Reshaping a minibinder against a probable nicotinate-nucleotide adenylyltransferase

The target was a probable nicotinate-nucleotide adenylyltransferase from unclassified Elusimicrobiota, possibly one domain of the full protein. Its site combined a helix near the N-terminus with loops and a helix toward the C-terminus, and the binder was a two-helix protein of 63 residues. Every structure and binding outcome here was computed, and none was measured.

Target sequence: MKIGLFGGTFNPIHHGHLIIAESARSYFRLDQVFFVPSGKPPHKPGIPIASKEHRLRMVKMAIKDNPYFSASDYELKKTGMTYTFDTIQHFKNTKPGDELYFIMGLELLLEINSWKKGDNILDECKFLVGLKPNFSTSHIPDKIKNKVKFFHIPFIDVSSTLLRGYLSRNVSLRYLTPENVRKYISKNRLYRE

Starting binder: QDIDYSAFTDEDLRHLRRQYDQIDRYLNRTAGSGGESPSERFIREKLEELRADIKTILEKASQ

Computed backbone of the complex, before any changes:
């Protein structure tokens, strides 16, 4: 099978995440996409972070209407730091007969040299890089560009930072997240002071 | 429950107008292209939902 991995904090998951994942699935004809919530996201002062259990639950709710999407709790069950390299190795070992693809946005590719193994991680599986409209790849070193596959995504400018900003001002999340995720956030009073 | 349209700042509304225009151009450019895959329909349906919600916000906030 062709298996996509889509890692992220998902704090919370939003429509932008769903569109990126489905665009990659369609363009590369992936059989399944695994959403992999991070177990230990970066911690910044003043940024509320829902528990890993809440983030996983919201991911499961957001993807339930797509039979080609699944959630993995692999990173949430780990103790200590979780690196993308280790996540890729885990899936290679548990799915040895499958082709593994890693889905990311262009902004993360520009930071690849700061990752465990640096740009050598690009040799560990097939990397699929989403491009927003009007983004150019001309500034990407050929060494990196030749190791990845690009695909175009229809752009929406939705981020978890925008969502949390809206929540802090009691602005509606209606257009930012699926309805079931919005109701879950409200019921559990997530991202409130 | 009820959306407080007065809570959107001018910066929020400018951002939403840009996003609406980008989504609208994409949907209009791809309209009637023929043969749409299930994945393309999923993406189109999500974008149509977003466009409609943003339009409502922009209309209500301008009253």
């Amino acid at each position: 099978m062709k298996i996509g991995l889509f890692g992220g904090t998902f704090n919370p998951i939003h429509h932008g995440h769903l569109i990126i994942a489905e665009s990659a699935r369609s363009y590369f004809r992936l059989d399944q996409v695994f959403f992999v919530p991070s177990g230990k996201p970066p911690h910044k002062p003043g940024i509320p972070i829902a528990s890993k259990e809440h983030r996983l639950r919201m991911v499961k709710m957001a993807i339930k209407d797509n039979p080609y999407f699944s959630a993995s709790d692999y990173e949430l069950k780990k103790t200590g730091m979780t690196y993308t390299f280790d996540t890729i190795q885990h899936f290679k070992n548990t799915k040895p007969g499958d082709e593994l693809y890693f889905i990311m946005g262009l902004e993360l590719l520009l930071e690849i040299n700061s990752w465990k193994k640096g740009d050598n991680i690009l040799d560990e599986c097939k990397f699929l890089v989403g491009l927003k409209p009007n983004f150019s790849t001309s500034h990407i070193p050929d060494k990196i560009k030749n190791k990845v596959k690009f695909f175009h995504i229809p752009f929406i400018d939705v981020s978890s930072t925008l969502l949390r900003g809206y929540l802090s001002r009691n602005v509606s999340l209606r257009y930012l997240t699926p309805e079931n995720v919005r109701k879950y956030i409200s019921k559990n009073r997530l991202y409130r002071e | 429950q009820d959306i407080d349209y007065s809570a959107f700042t001018d910066e929020d509304l400018r951002h939403l107008r840009r996003q609406y225009d980008q989504i609208d151009r994409y949907l209009n450019r791809t309209a009637g292209s023929g043969g749409e895959s299930p994945s393309e329909r999923f993406i189109r349906e999500k974008l149509e939902e977003l466009r409609a919600d943003i339009k409502t916000i922009l209309e209500k906030a301008s009253q």

In the starting model, the binder's first helix lay along the target's Pro154 to Asp157. Its second ran from the target's Glu22 and Ile19 toward Tyr175, and its N-terminal loop rested near the target's Val171 and Ser172. Each variant was built on, and compared with, the best design so far, called the template.

The first variant combined A7V and L47V, and was predicted to bind worse. The binder's Ala7, in the N-terminal loop, had only grazed the target's Arg169 and Val171, while Leu47, in the second helix, had rested against the target's Ile19, Pro154 and Ile156. The variant had no reliable pose, and neither mutation could be singled out.

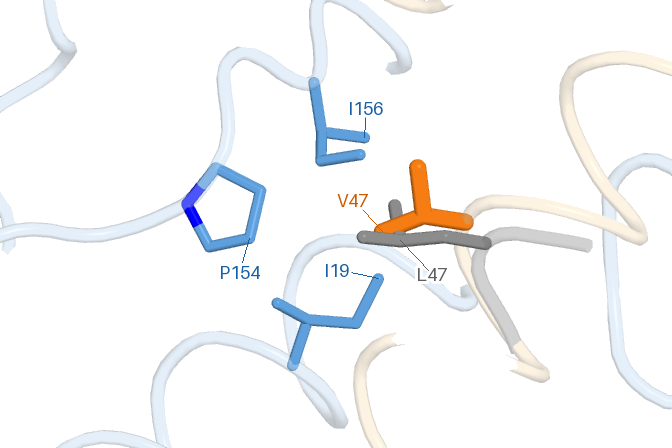
L47V beside the target's Ile19, Pro154 and Ile156, with the old side chain gray, the new one orange and target residues blue. Only one of the repeated predictions is pictured each time, with dashes for its possible hydrogen bonds; the description keeps to bonds found in a majority of the models.

A7W alone also gave a binder predicted to bind worse, with no dependable placement on the target. Alanine's light contact had not meant that a large ring would be welcome. Perhaps the loop needed a small residue there, although the contacts could not establish that.

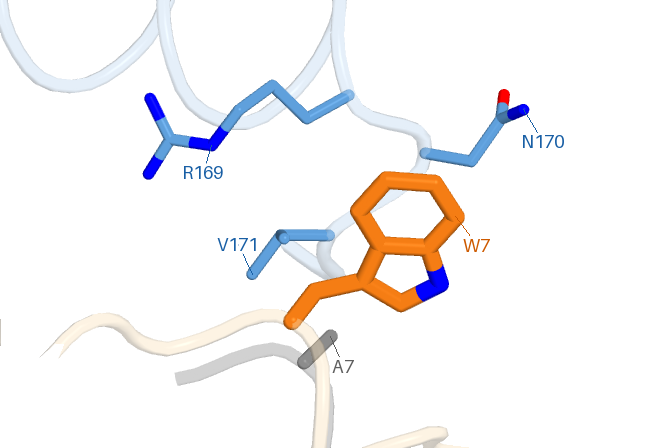
A7W near the target's Arg169, Asn170 and Val171.

With A7E and L47E together, predicted binding was worse, and the pose was again uncertain. Glutamate at binder position 47 would have put a charge among the target's nonpolar Ile19, Pro154 and Ile156, which is usually costly. The loss of Ala7 could equally have been responsible.

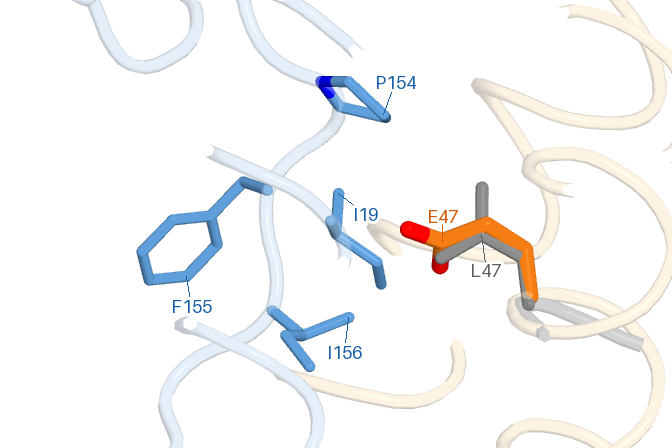
L47E overlaid on the earlier pose, among the target's Ile19, Pro154, Phe155 and Ile156.

The pair I3F and H15I left predicted binding about the same. In the binder's loop, Phe3 touched the target's Ser172 as isoleucine had. In its first helix, His15 had hydrogen-bonded to the side chain and backbone of the target's Asp157, whereas Ile15 made no lasting contact. Those bonds were apparently dispensable, unless the phenylalanine compensated. The template stayed as it was.

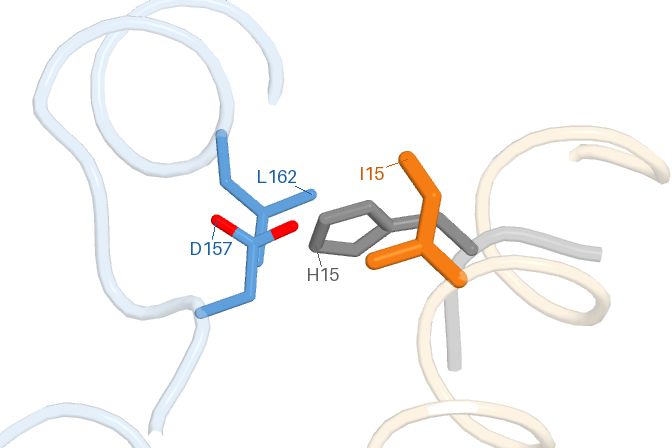
H15I near the target's Asp157 and Leu162.

Next came F42E with I43R, a variant predicted to bind worse. In the binder's second helix, Phe42 had leaned on the target's Glu22, and Ile43 on Glu22 and Ser23. No trustworthy pose emerged. Charges had replaced nonpolar packing surfaces, and the new glutamate may also have repelled the target's Glu22.

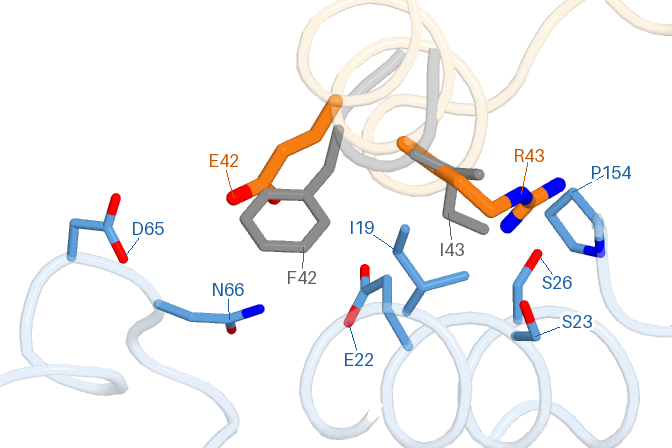
F42E and I43R overlaid on the earlier pose, near the target's Glu22, Ser23 and Asn66.

F42L with I43M kept both positions nonpolar, and this variant too was predicted to bind worse. It could not be placed with confidence. Hydrophobicity alone seemed insufficient, suggesting that the flat ring, the branched isoleucine or both supplied a shape this part of the target needed.

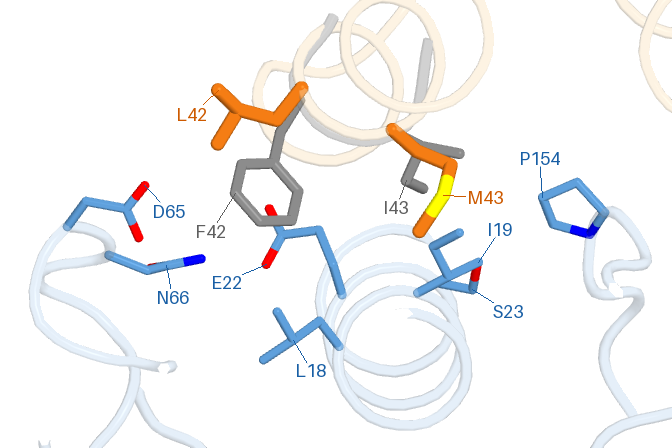
F42L and I43M overlaid on the earlier pose, near the target's Leu18, Glu22 and Ser23.

For D12F with F42I, the prediction was again worse binding. The binder's Asp12, in the first helix, had formed a salt bridge with the target's Arg169 and touched Tyr166. Phenylalanine could not keep that bridge, and position 42 lost its ring at the same time. Either might have accounted for the unresolved pose.

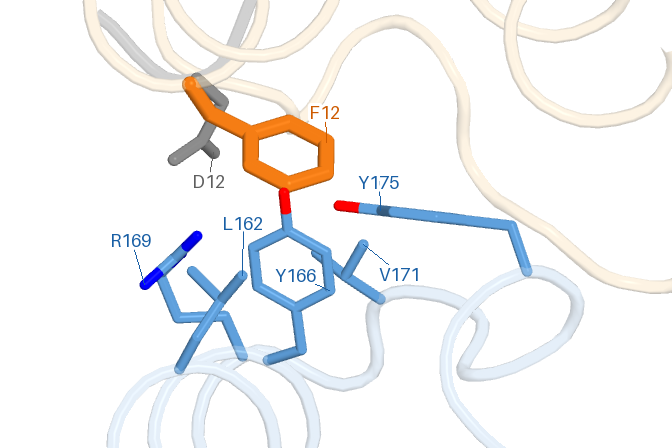
D12F overlaid on the earlier pose, near the target's Tyr166, Arg169 and Val171.

The variant carrying L47V and L50T was predicted to bind better, and became the template. The binder's Val47 kept only the target's Ile156 from leucine's former partners. A turn along the helix, Leu50 had touched the target's Ile156 and Tyr175, whereas Thr50 hydrogen-bonded to the target's His15. The binder's Ser39 lost contact with the target's Arg25 and Ser26. Smaller side chains may have let the helix settle differently. Valine was evidently acceptable in this company, which cast suspicion on A7V in the first variant.

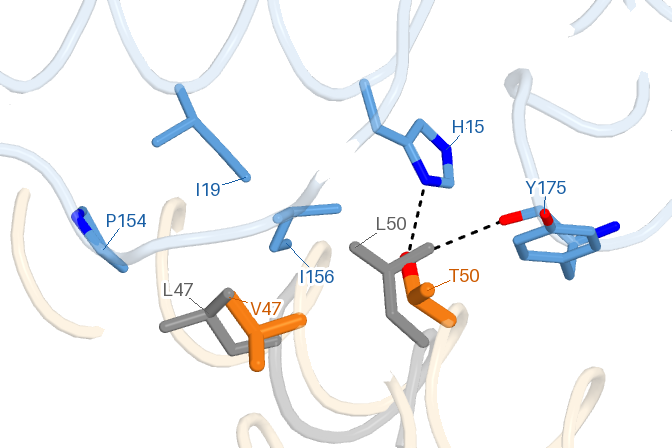
L47V and L50T near the target's His15, Ile19, Ile156 and Tyr175.

F42Y on its own was predicted to bind better still, and was carried forward. In the template, the binder's Phe42 had reached the target's Leu18, Glu22, Asn66 and Phe69. Tyrosine kept all but Leu18, and the binder's Ile43 lost a contact with the target's Pro154. A ring with a polar tip plausibly suited this partly polar patch, but no new hydrogen bond appeared to explain the gain.

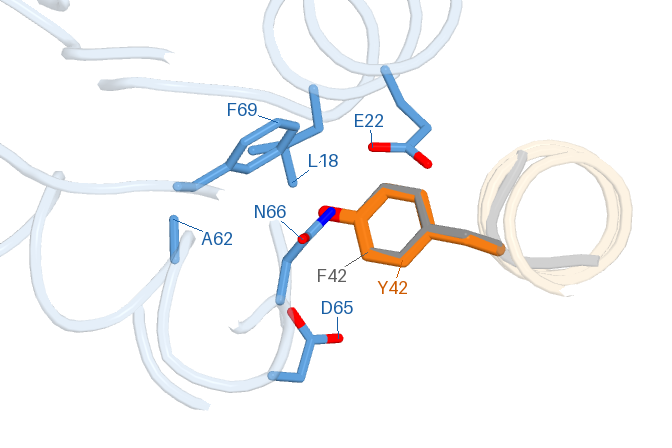
F42Y beside the target's Leu18, Glu22, Asn66 and Phe69.

Combining I3F with A52Q made no appreciable difference to predicted binding, and the template was retained. The binder's Phe3 kept the target's Ser172 but gave up Arg174, while its Ile43 regained the target's Pro154. Binder position 52, in the second helix, made no steady contact as either alanine or glutamine.

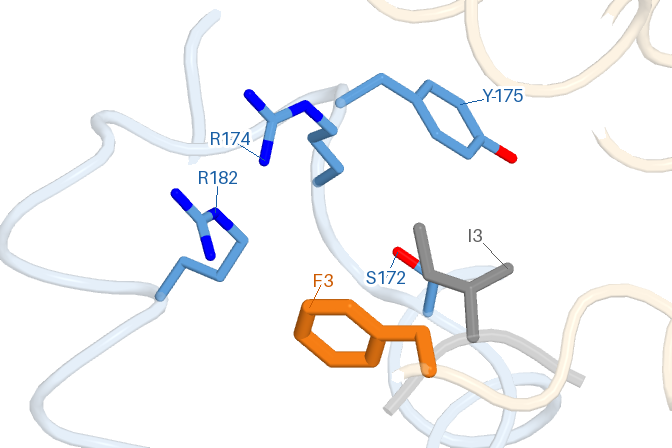
I3F near the target's Ser172 and Arg174.

S39T together with I43L was predicted to bind far worse. The binder's Ser39 had hydrogen-bonded to the target's Glu22, and Ile43 had fitted against Glu22 and Ser23. Threonine only added a methyl group and leucine only moved a branch, yet no convincing pose remained. This end of the second helix seemed to demand a close steric fit at one or both positions.

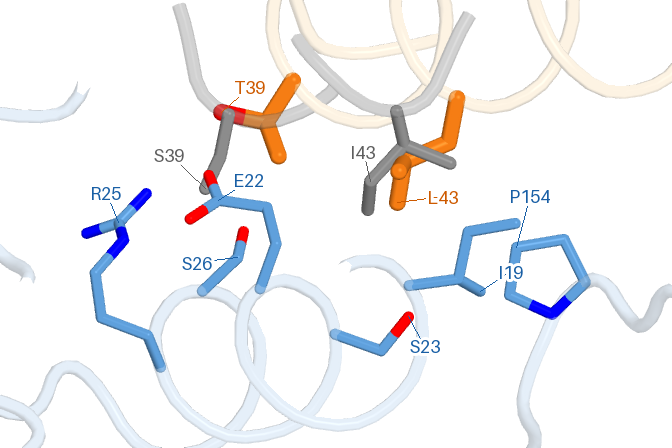
S39T and I43L near the target's Glu22, Ser23 and Ser26.

When I3F was paired with D53F, the variant was predicted to bind better, and it became the template. In the binder's second helix, Asp53 had touched only the target's Tyr175, whereas Phe53 lay against Tyr166, Tyr175 and Leu176, a natural setting for a nonpolar ring. The binder's loop also engaged more closely. Its Phe3 met the target's Asn170, Val171 and Ser172, its Asp2 and Asp4 made backbone hydrogen bonds with Asn170, and its Tyr5 touched Val171. The binder's His15 and Gln19 lost some contact around the target's Ile156 and Asp157. Since I3F had appeared in two neutral variants, D53F was the likelier cause, though it was never tested alone.

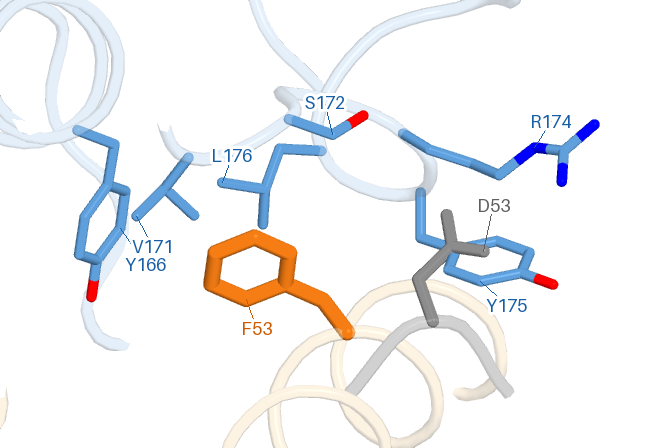
D53F beside the target's Tyr166, Tyr175 and Leu176.

Far worse binding was predicted for F3Y with Y42K, which had no credible pose. The first mutation added a hydroxyl to the ring lying along the target's Asn170 to Ser172. The second removed the ring that had met the target's Leu18, Glu22, Asn66 and Phe69. Lysine might have paired with Glu22, but every variant lacking an aromatic at binder position 42 had fared poorly, albeit always with a second mutation.

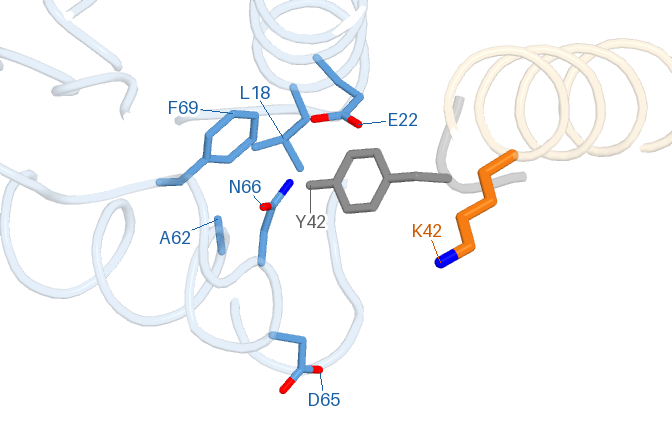
Y42K near the target's Leu18, Glu22, Asn66 and Phe69.

The single mutation Y26S was predicted to make binding worse. The binder's Tyr26, in the first helix, had rested on the target's Pro154, and serine made no persistent contact. Aromatic rings stack well on proline, so losing that packing was a likely cause. The binder's distant loop also lost its contacts from Asp2, Asp4 and Tyr5 to the target's Asn170 and Val171.

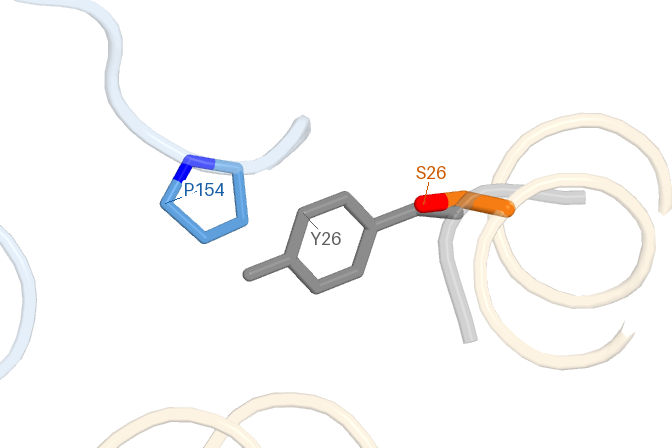
Y26S beside the target's Pro154.

A variant with A52E and F53H was predicted to bind worse. The binder's Ala52 had by then come to touch the target's Tyr175, and glutamate did not. The binder's His53 hydrogen-bonded to the target's backbone at Arg174, Tyr175 and Leu176, but lost phenylalanine's packing with Tyr166 and Leu176. The binder's Thr50 regained its bond to the target's His15, while the loop let go of the target's Asn170. The added hydrogen bonds apparently did not repay the losses.

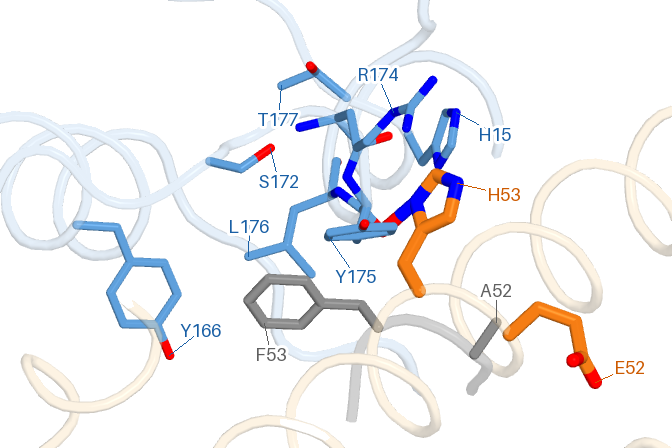
A52E and F53H near the target's Tyr166, Arg174, Tyr175 and Leu176.

With K46Q and F53E, the binder was predicted to bind far worse, and its pose shifted. Its Lys46, in the second helix, had lain across the target's His15, Leu18 and Ile19. Glutamine hydrogen-bonded to that histidine and kept Ile19, but lost Leu18. The binder's Glu53 touched the target's Arg174 and Tyr175 without reaching Tyr166 or Leu176, and loop contacts with the target's Asn170 and Val171 fell away. This fitted a preference for a nonpolar ring at position 53, although K46Q may have contributed.

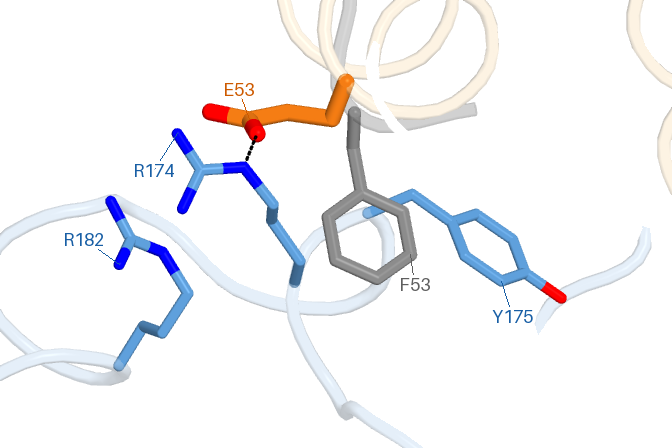
F53E near the target's Arg174 and Tyr175, with the old binder laid onto the new pose.

H15Y with A52Q was predicted to bind better, and both mutations entered the template. The binder's Tyr15 kept a hydrogen bond to the target's Asp157, as histidine had, and also packed against it. Gln52 touched the target's Tyr175 just as alanine had. Elsewhere, the binder's Tyr5 bonded to the backbone of the target's Ser172, its Glu49 bonded to the target's His15, and its Val47 reached the target's Ile19, while its Gln19 left Asp157. The larger ring was a plausible source of the gain, but its effect was not isolated.

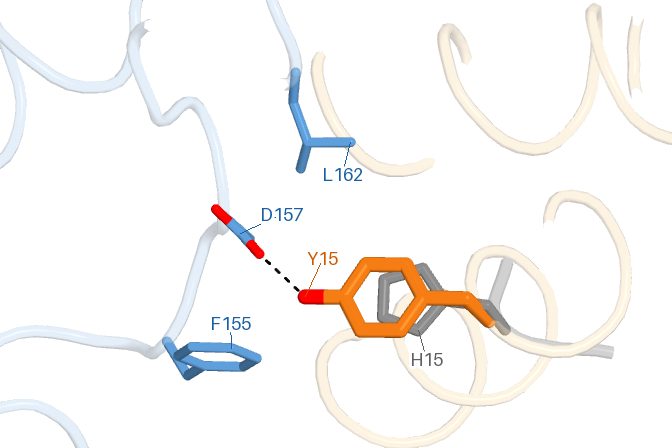
H15Y near the target's Phe155, Asp157 and Leu162.

The combination of Q19T and I23F was predicted to bind far worse. In the binder's first helix, Gln19 had touched the target's Phe155, and Ile23 the target's Ile156. The variant yielded no reliable complex. Threonine may have been too short or phenylalanine too bulky for this stretch of the target.

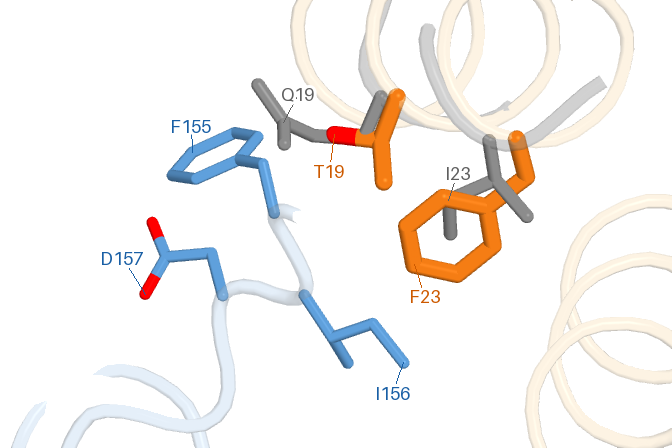
Q19T and I23F overlaid on the earlier pose, near the target's Phe155, Ile156 and Asp157.

The best design overall therefore carried I3F, H15Y, F42Y, L47V, L50T, A52Q and D53F. It was predicted to bind far better than the starting binder, with a confidently modelled interface.

Final binder: QDFDYSAFTDEDLRYLRRQYDQIDRYLNRTAGSGGESPSERYIREKVEETRQFIKTILEKASQ

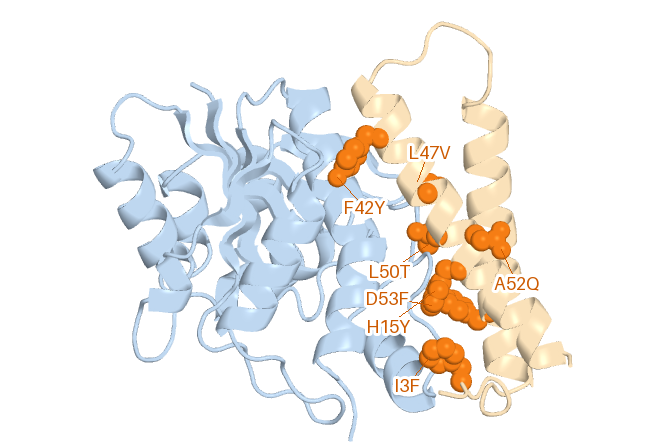
The final complex, with the target pale blue, the binder pale orange and side chains that differ from the start as orange spheres.

Taken together, the predictions favored aromatic residues spread across the site. The clearest cases, each tested alone, were the binder's Tyr42 against the target's Glu22, Asn66 and Phe69, and its Tyr26 on the target's Pro154. Paired mutations supported Phe53 against the target's Tyr166, Tyr175 and Leu176 and, less firmly, Tyr15 at the target's Asp157. Between the rings, the predictions favored compact residues, with the binder's Val47 and Thr50 together over the target's Ile156. They also favored keeping the binder's Ser39 and Ile43 at the target's Glu22, its Gln19 and Ile23 along the target's Phe155 and Ile156, and a small Ala7 in the loop running past the target's Asn170.

The changes to avoid, on these predictions, were enlarging the binder's Ala7, removing its rings at 26 or 42, and putting polar or charged residues at 53, where even new hydrogen bonds did not make up for lost packing. Around the target's Glu22, side-chain shape appeared to matter enough that even conservative replacements deserved caution.